Designing a minibinder for nucleoid-associated protein IBJ09_04145

The binder covers a mostly helical surface of nucleoid-associated protein IBJ09_04145, formed by stretches near both ends of the target chain. This surface is rich in methionine and leucine, with a tryptophan and some charged side chains among them.

Target sequence: MLGNMMEKLQEMQQKMKESKERLDRLRIEAEAGNNAVKVVVNGNRDLKSIEIEPSMCLPERREELEDFIVIALNRALKQAEASWETEMRGNAGGLLSNMGV

Starting binder sequence: SEDERKAQEAINLALEGLELFLALLDVKREPEIDRARVRELRARMREILRQIRRRADEIARTDAELGAVAQGFGDVVRSKLDHVEAVFADELAQ

Predicted structure:
């Protein structure tokens, strides 16, 4: 009895870990300003990289660059939220099925 | 045994917590998010977690290993509740 409950818990924990790892491995790219700024986040909303066209690195373009960064990040994070929701729904449904009600 | 019965109750509560989590994901998809419903479902998940932890603590006094297993099911619900609080931060702030 304890061993069976332990095995079920371990399966649930493993599925949750695998779900987090799938989200961690996602590469979600977004850009703004005709690729003036490109960002990458993962499915857990971790910022992985930001790439800025060198032509944007002028003092007179600072505010424009800041605007593109905000736009690109918000686009990436919105996509990350959608991916996260899809994963969480599948994971929760799988956990319920494995526990067998 | 009595401890095994309490552990099964904790498992059943965890299943209910997961069903509430799925219901919250459905609320998130609605064009206008019903804030009162978010608060209600989140409160039910919090009560479920409290009930699981109470049973796990009671079991642990006589069977530490089984108590830890029961607590593990509580941790699953806690994880989903943390996600709910992150996803609905704006709706829960008021």
């Amino acid at each position: 009895m304890l061993g069976n409950m332990m095995e079920k818990l371990q399966e649930m924990q493993q599925k949750m870990k695998e779900s987090k790892e799938r989200l961690d491995r996602l590469r979600i790219e977004a850009e703004a300003g005709n690729n003036a700024v490109k960002v990458v986040v993962n499915g857990n909303r971790d910022l992985k990289s930001i790439e800025i066209e060198p032509s944007m690195c002028l003092p007179e373009r600072r505010e424009e660059l800041e605007d593109f960064i905000v736009i690109a990040l918000n686009r990436a994070l919105k996509q990350a939220e959608a991916s996260w929701e899809t994963e969480m729904r599948g994971n929760a449904g799988g956990l319920l099925s494995n526990m067998g009600v | 045994s009595e401890d095994e019965r309490k552990a099964q109750e904790a498992i059943n509560l965890a299943l209910e917590g997961l069903e509430l989590f799925l219901a919250l994901l459905d609320v998130k998809r609605e064009p206008e998010i019903d804030r009162a419903r978010v608060r209600e479902l989140r409160a039910r998940m919090r009560e479920i977690l409290r009930q699981i932890r109470r049973r796990a603590d009671e079991i642990a006094r006589t069977d530490a290993e089984l108590g830890a297993v029961a607590q593990g099911f509580g941790d699953v619900v806690r994880s989903k509740l943390d996600h709910v609080e992150a996803v609905f931060a704006d709706e829960l702030a008021q």

The binder meets the target with its first and third helices. Each design makes one mutation in the parent, meaning the best binder so far, and is judged against it. All structures and effects described here come from computed predictions, not measurements.

Does G72W raise, lower or preserve binding to the target?

Result: It lowers predicted binding sharply. Binder G72, in the third helix, only grazes target L9, and with tryptophan there the complex cannot be modelled reliably. Glycine may leave clearance that a large ring system would take away. The parent keeps G72.

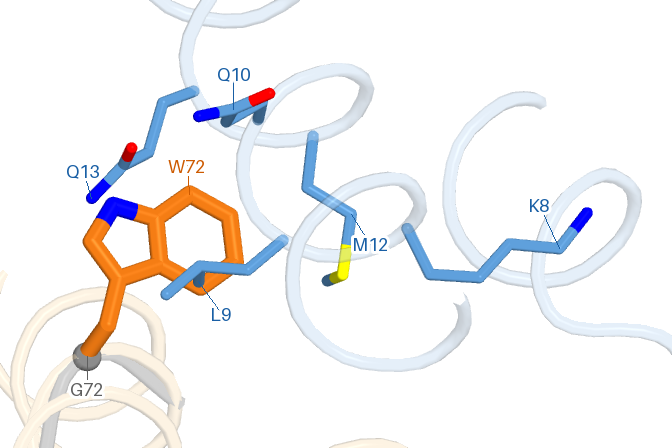
G72W is overlaid on the parent's pose near target L9, M12 and Q13, with the old residue gray, the new one orange and target residues blue. In every panel, a dashed line is a polar contact in that particular model; only those that persist from model to model count as bonds in the text.

Could I11A weaken the interaction with the target?

Result: Unlikely; it is expected to stay similar. In the first helix, binder I11 rests against target M5, which alanine hardly reaches. Binder A7 also loses touch with that methionine, while binder F73 picks it up, perhaps compensating. The mutation is not carried forward.

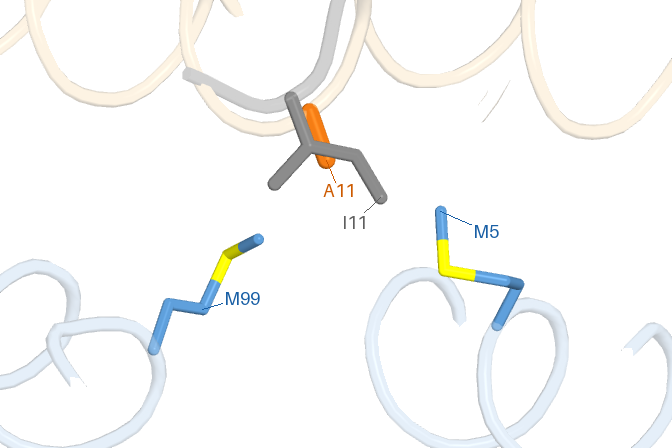
I11A is shown with target M5 and M99.

Would H83E disrupt binding to the target?

Result: No, it enhances modelled binding. Binder H83, in the third helix, lies against target W84 and M88. Glutamate gives up the methionine but stays against the tryptophan and hydrogen-bonds to it. A carboxylate is a good partner for the indole NH, which may explain the gain even though binder L25 loses its backbone hydrogen bond to target R89. This design becomes the parent.

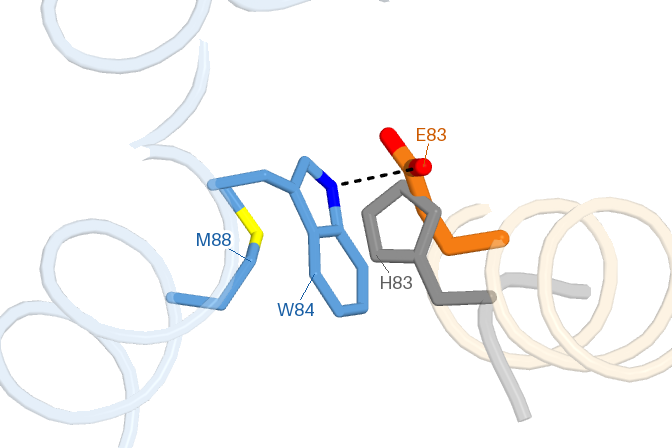
H83E appears beside target W84 and M88.

Would V69F compromise the binder's hold on the target?

Result: Yes, the predicted hold is far weaker. Binder V69, in the third helix, nestles among target L2, M5 and M6, whereas the phenylalanine design has no dependable placement. Both residues are hydrophobic, so the ring's size or shape is the probable cause. V69 stays.

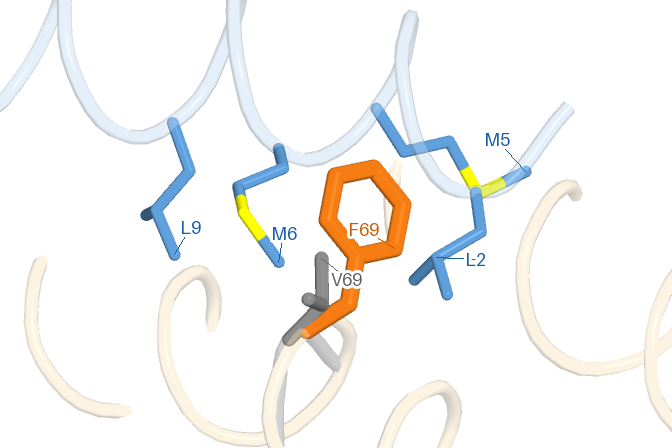
V69F is laid onto the parent's pose among target L2, M5, M6 and L9.

Does the A7I design bind the target more tightly than the parent?

Result: No; computed binding is much weaker. Binder A7, early in the first helix, touches target M5. With isoleucine, the arrangement of the complex becomes uncertain, possibly because a branched side chain crowds a space suited to a methyl group. The parent retains alanine.

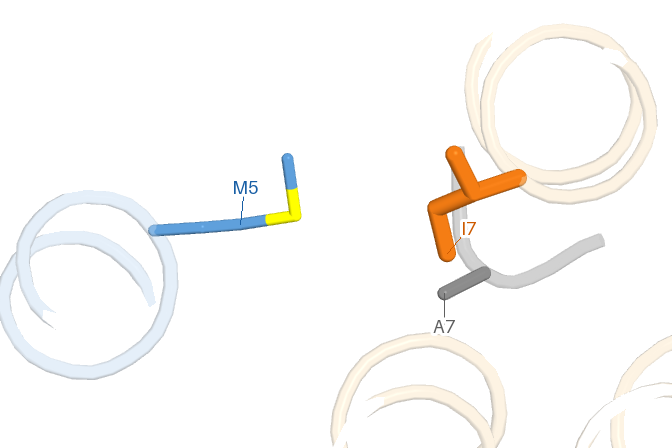
A7I is drawn next to target M5.

Is binding raised, lowered or preserved by R29S?

Result: It is roughly preserved in the prediction. Binder R29, in the first helix, forms a salt bridge with target E85 but also lies against the positively charged target R89. Serine makes no lasting contact with the target. Removing an attraction and a repulsion together may leave little net change. The parent keeps R29.

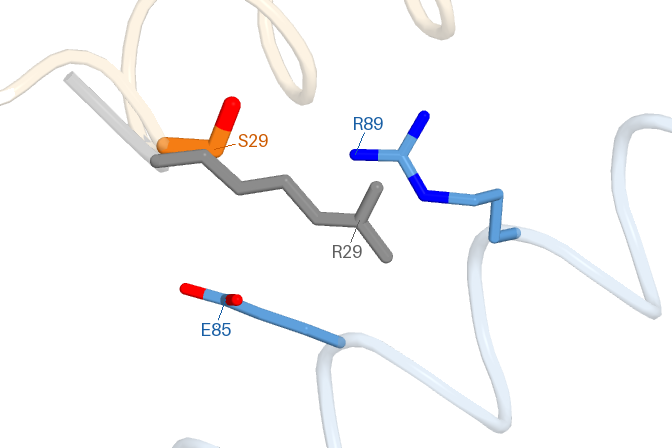
R29S is shown with target E85 and R89.

Could V69I weaken the interaction?

Result: Unlikely; the modelled strength is about the same. Like valine, isoleucine at binder position 69 contacts target L2, M5 and M6. The site seems to accept a slightly larger aliphatic group, though it rejects phenylalanine. With no clear gain, V69 remains.

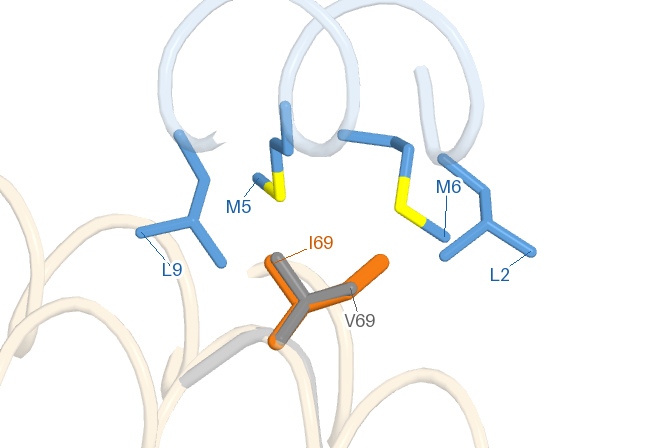
V69I sits among target L2, M5, M6 and L9.

Would E4R disrupt binding to the target?

Result: Yes, severe disruption is predicted. Binder E4, near the start of the first helix, only brushes target M1 and M5, yet the arginine design cannot be placed with confidence. Reversing the charge might be unfavorable near the target's amino terminus or at the start of the binder's helix, but such light contacts do not explain the loss. E4 is retained.

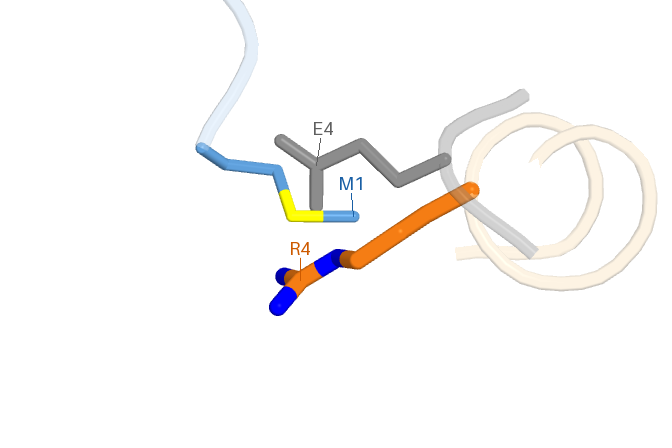
E4R appears near target M1.

Is L15Y likely to compromise the binder's hold?

Result: Probably not; the computed hold hardly changes. Binder L15, in the first helix, leans on target L96 and M99, and tyrosine keeps those partners. Its ring apparently substitutes for leucine's nonpolar surface without adding anything useful. The mutation is set aside.

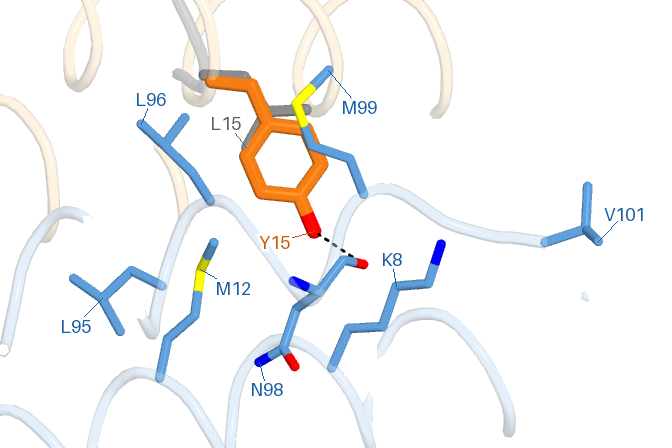
L15Y is shown with nearby target residues, including L95, L96, M99 and V101.

Does the L22W design bind more tightly than the parent?

Result: No; predicted binding is far weaker. Binder L22, in the first helix, contacts target R89 and A92. Tryptophan keeps these and reaches target G93 and L96, while binder L66 gains contact with target M5. The added contacts do not account for the decline, although a bulky ring may fit awkwardly so close to the target helix. L22 stays.

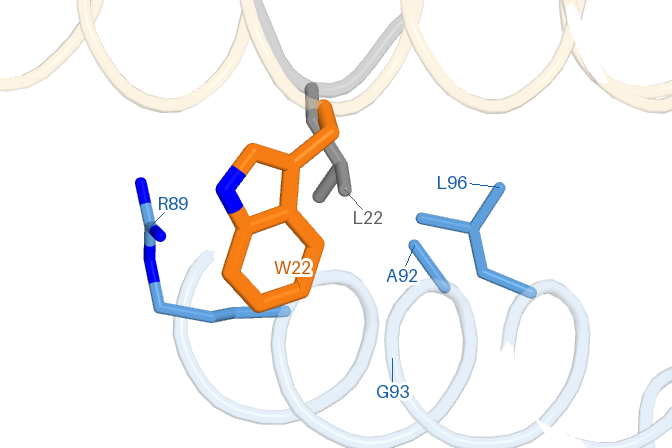
L22W is drawn with target R89, A92, G93 and L96.

Does I11F raise, lower or preserve binding?

Result: It raises predicted binding. In this parent, binder I11 touches target M5 and M99, whereas phenylalanine meets target K8, M12 and M99. Binder L25 regains its backbone hydrogen bond to target R89, binder L66 reaches target M5, and binder V69 trades target L2 for L9.

Aromatic rings pair well with methionine. Since alanine here makes little difference in the starting binder, the benefit plausibly comes from reaching surface that neither smaller residue covers. I11F joins H83E in the parent.

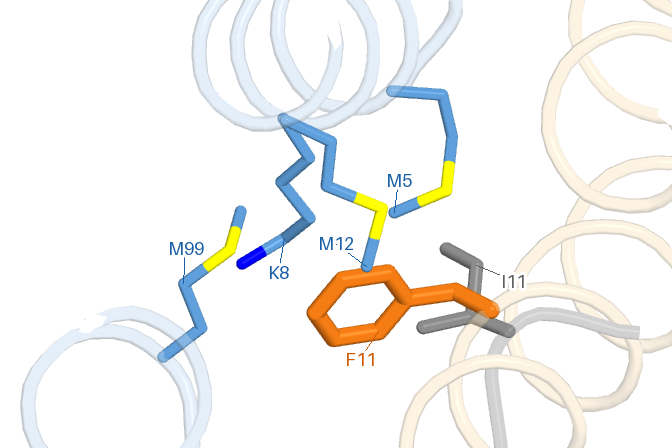
I11F appears among target M5, K8, M12 and M99.

Could F73H weaken the interaction with the target?

Result: Yes, it is expected to weaken it greatly. Binder F73, in the third helix, presses against target M5, K8, L9 and M12. Histidine leaves the complex without a reliable arrangement, presumably because a smaller, more polar ring is poorly suited to this largely oily patch. The parent keeps F73.

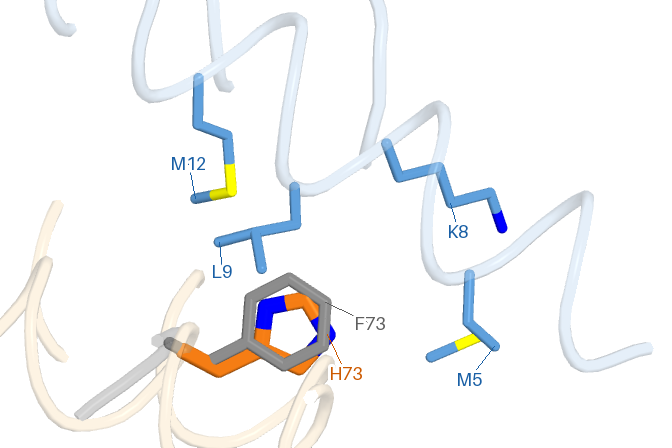
F73H is shown with target M5, K8, L9 and M12.

Would K80Y disrupt binding?

Result: No, computed binding improves. Binder K80, in the third helix, only skims target M16, M88 and N91 in the parent. Tyrosine settles against them and hydrogen-bonds to the asparagine, suggesting that a ring with a polar tip suits this mixed surface.

Elsewhere, binder E83 gains a salt bridge with target K20, and binder L18 and F21 reach target M12 and A92, respectively. Binder A7 and L66 lose target M5, and binder F11 loses target M12, so the benefit may partly reflect a wider adjustment. K80Y is carried forward.

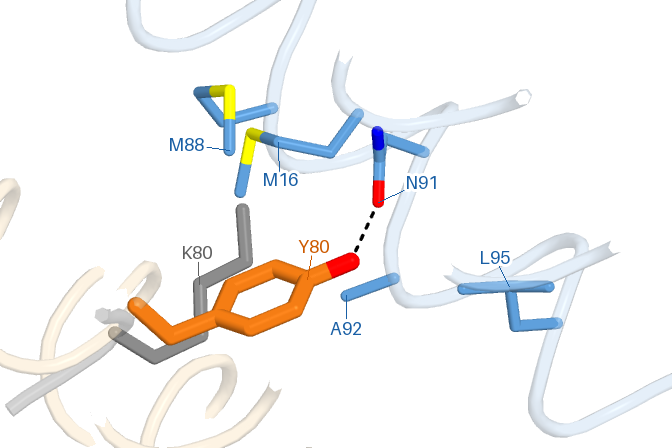
K80Y lies near target M16, M88, N91, A92 and L95.

Would F73Y compromise the hold on the target?

Result: Unlikely; the modelled hold stays about the same. Tyrosine at binder position 73 keeps contact with target M5, L9 and M12, loses target K8, and hydrogen-bonds to the backbone of target M5. Target M12 also exchanges binder L18 for binder F11. The new bond may merely repay the cost of burying a hydroxyl. F73 remains in the parent.

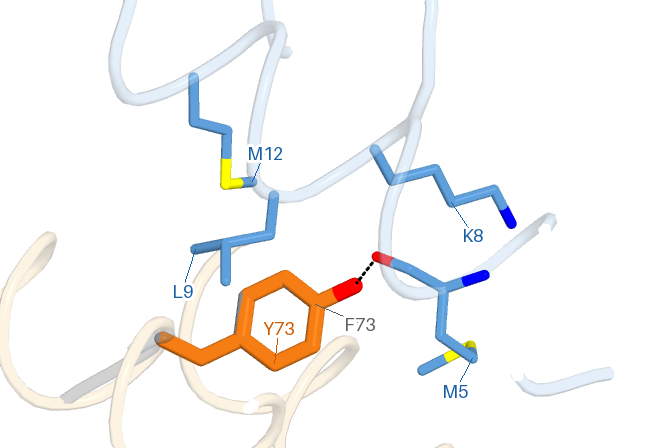
F73Y is drawn beside target M5, K8, L9 and M12.

Does the L25Y design bind more tightly than the parent?

Result: No; binding is predicted to be much weaker. Binder L25, in the first helix, fits against target W84, M88 and R89, with a backbone hydrogen bond to the arginine. Tyrosine loses that bond and swaps target M88 for E85. Binder R29 loses its salt bridge to target E85 and its packing against target R89, and binder E65 parts from target L2.

Because R29S removes the same salt bridge from an earlier parent at little cost, poor fit around the tyrosine seems the likelier cause. L25 is kept.

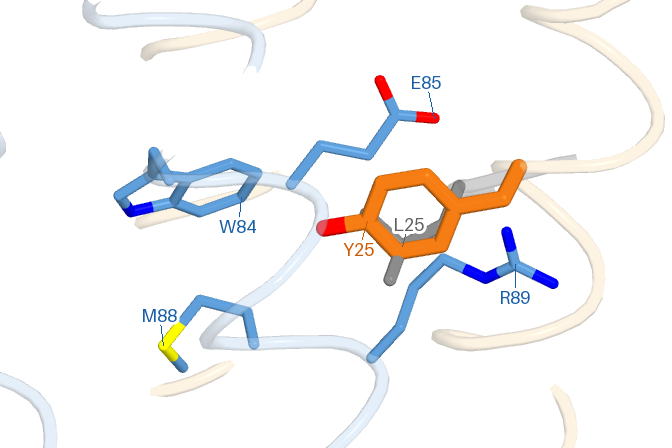
L25Y is shown with target W84, E85, M88 and R89.

Is binding raised, lowered or preserved by G72I?

Result: Predicted binding is lowered. Where binder G72 scarcely meets target L9, isoleucine rests on target L9 and Q13, and binder E83 gains target M88. However, binder E65 and L66 lose target L2, and binder F73 loses target K8. Together with G72W, this suggests that bulk here pushes the target's amino-terminal helix out of position. Glycine stays.

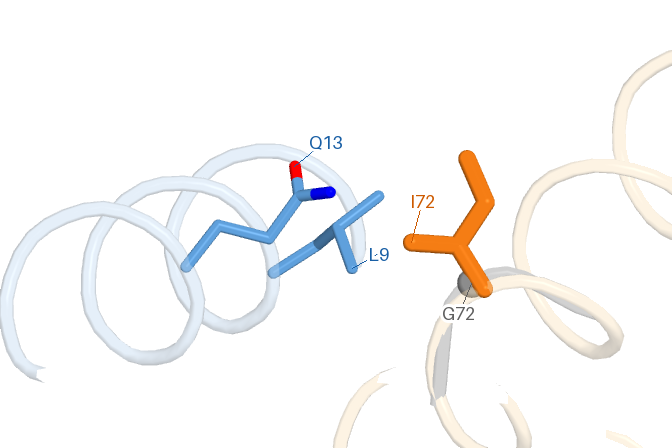
G72I appears beside target L9 and Q13.

The best design overall combines I11F, K80Y and H83E. It is predicted to bind far better than the starting binder, and its interface is modelled with confidence.

Final binder sequence: SEDERKAQEAFNLALEGLELFLALLDVKREPEIDRARVRELRARMREILRQIRRRADEIARTDAELGAVAQGFGDVVRSYLDEVEAVFADELAQ

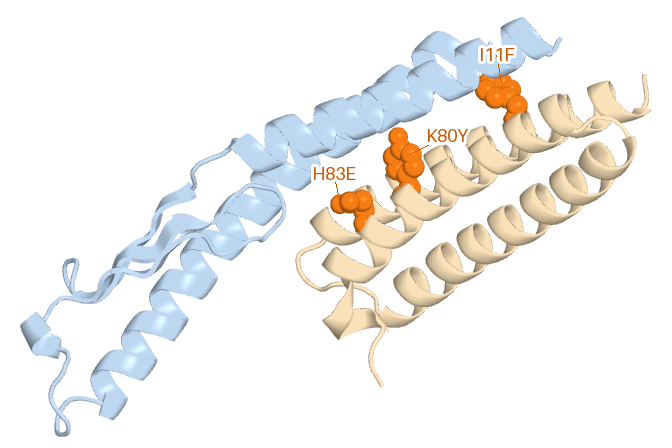
The whole final complex shows the target in pale blue and the binder in pale orange, with the I11F, K80Y and H83E side chains as orange spheres.

What does this target want from a binder?

The predictions favor a closely fitted hydrophobic face. Binder F11, V69 and F73 cover the target's amino-terminal helix, while binder L15, L18, F21, L22 and L25 line the stretch from target W84 to M99. On the binder, position 11 does best with phenylalanine, 69 accepts valine or isoleucine, 73 accepts phenylalanine or tyrosine, and 15 accepts leucine or tyrosine.

They also favor polar groups with specific partners: binder Y80 with target N91, and binder E83 with target W84 and K20. Binder D26 and K28 form salt bridges with target R89 and E81, respectively, though their value is untested, while binder R29 appears dispensable.

In the binder, the predictions argue against added bulk at A7 and G72, aromatic rings at L22, L25 and V69, histidine at F73, and arginine at E4. Larger side chains appear to help only where the target has room for them.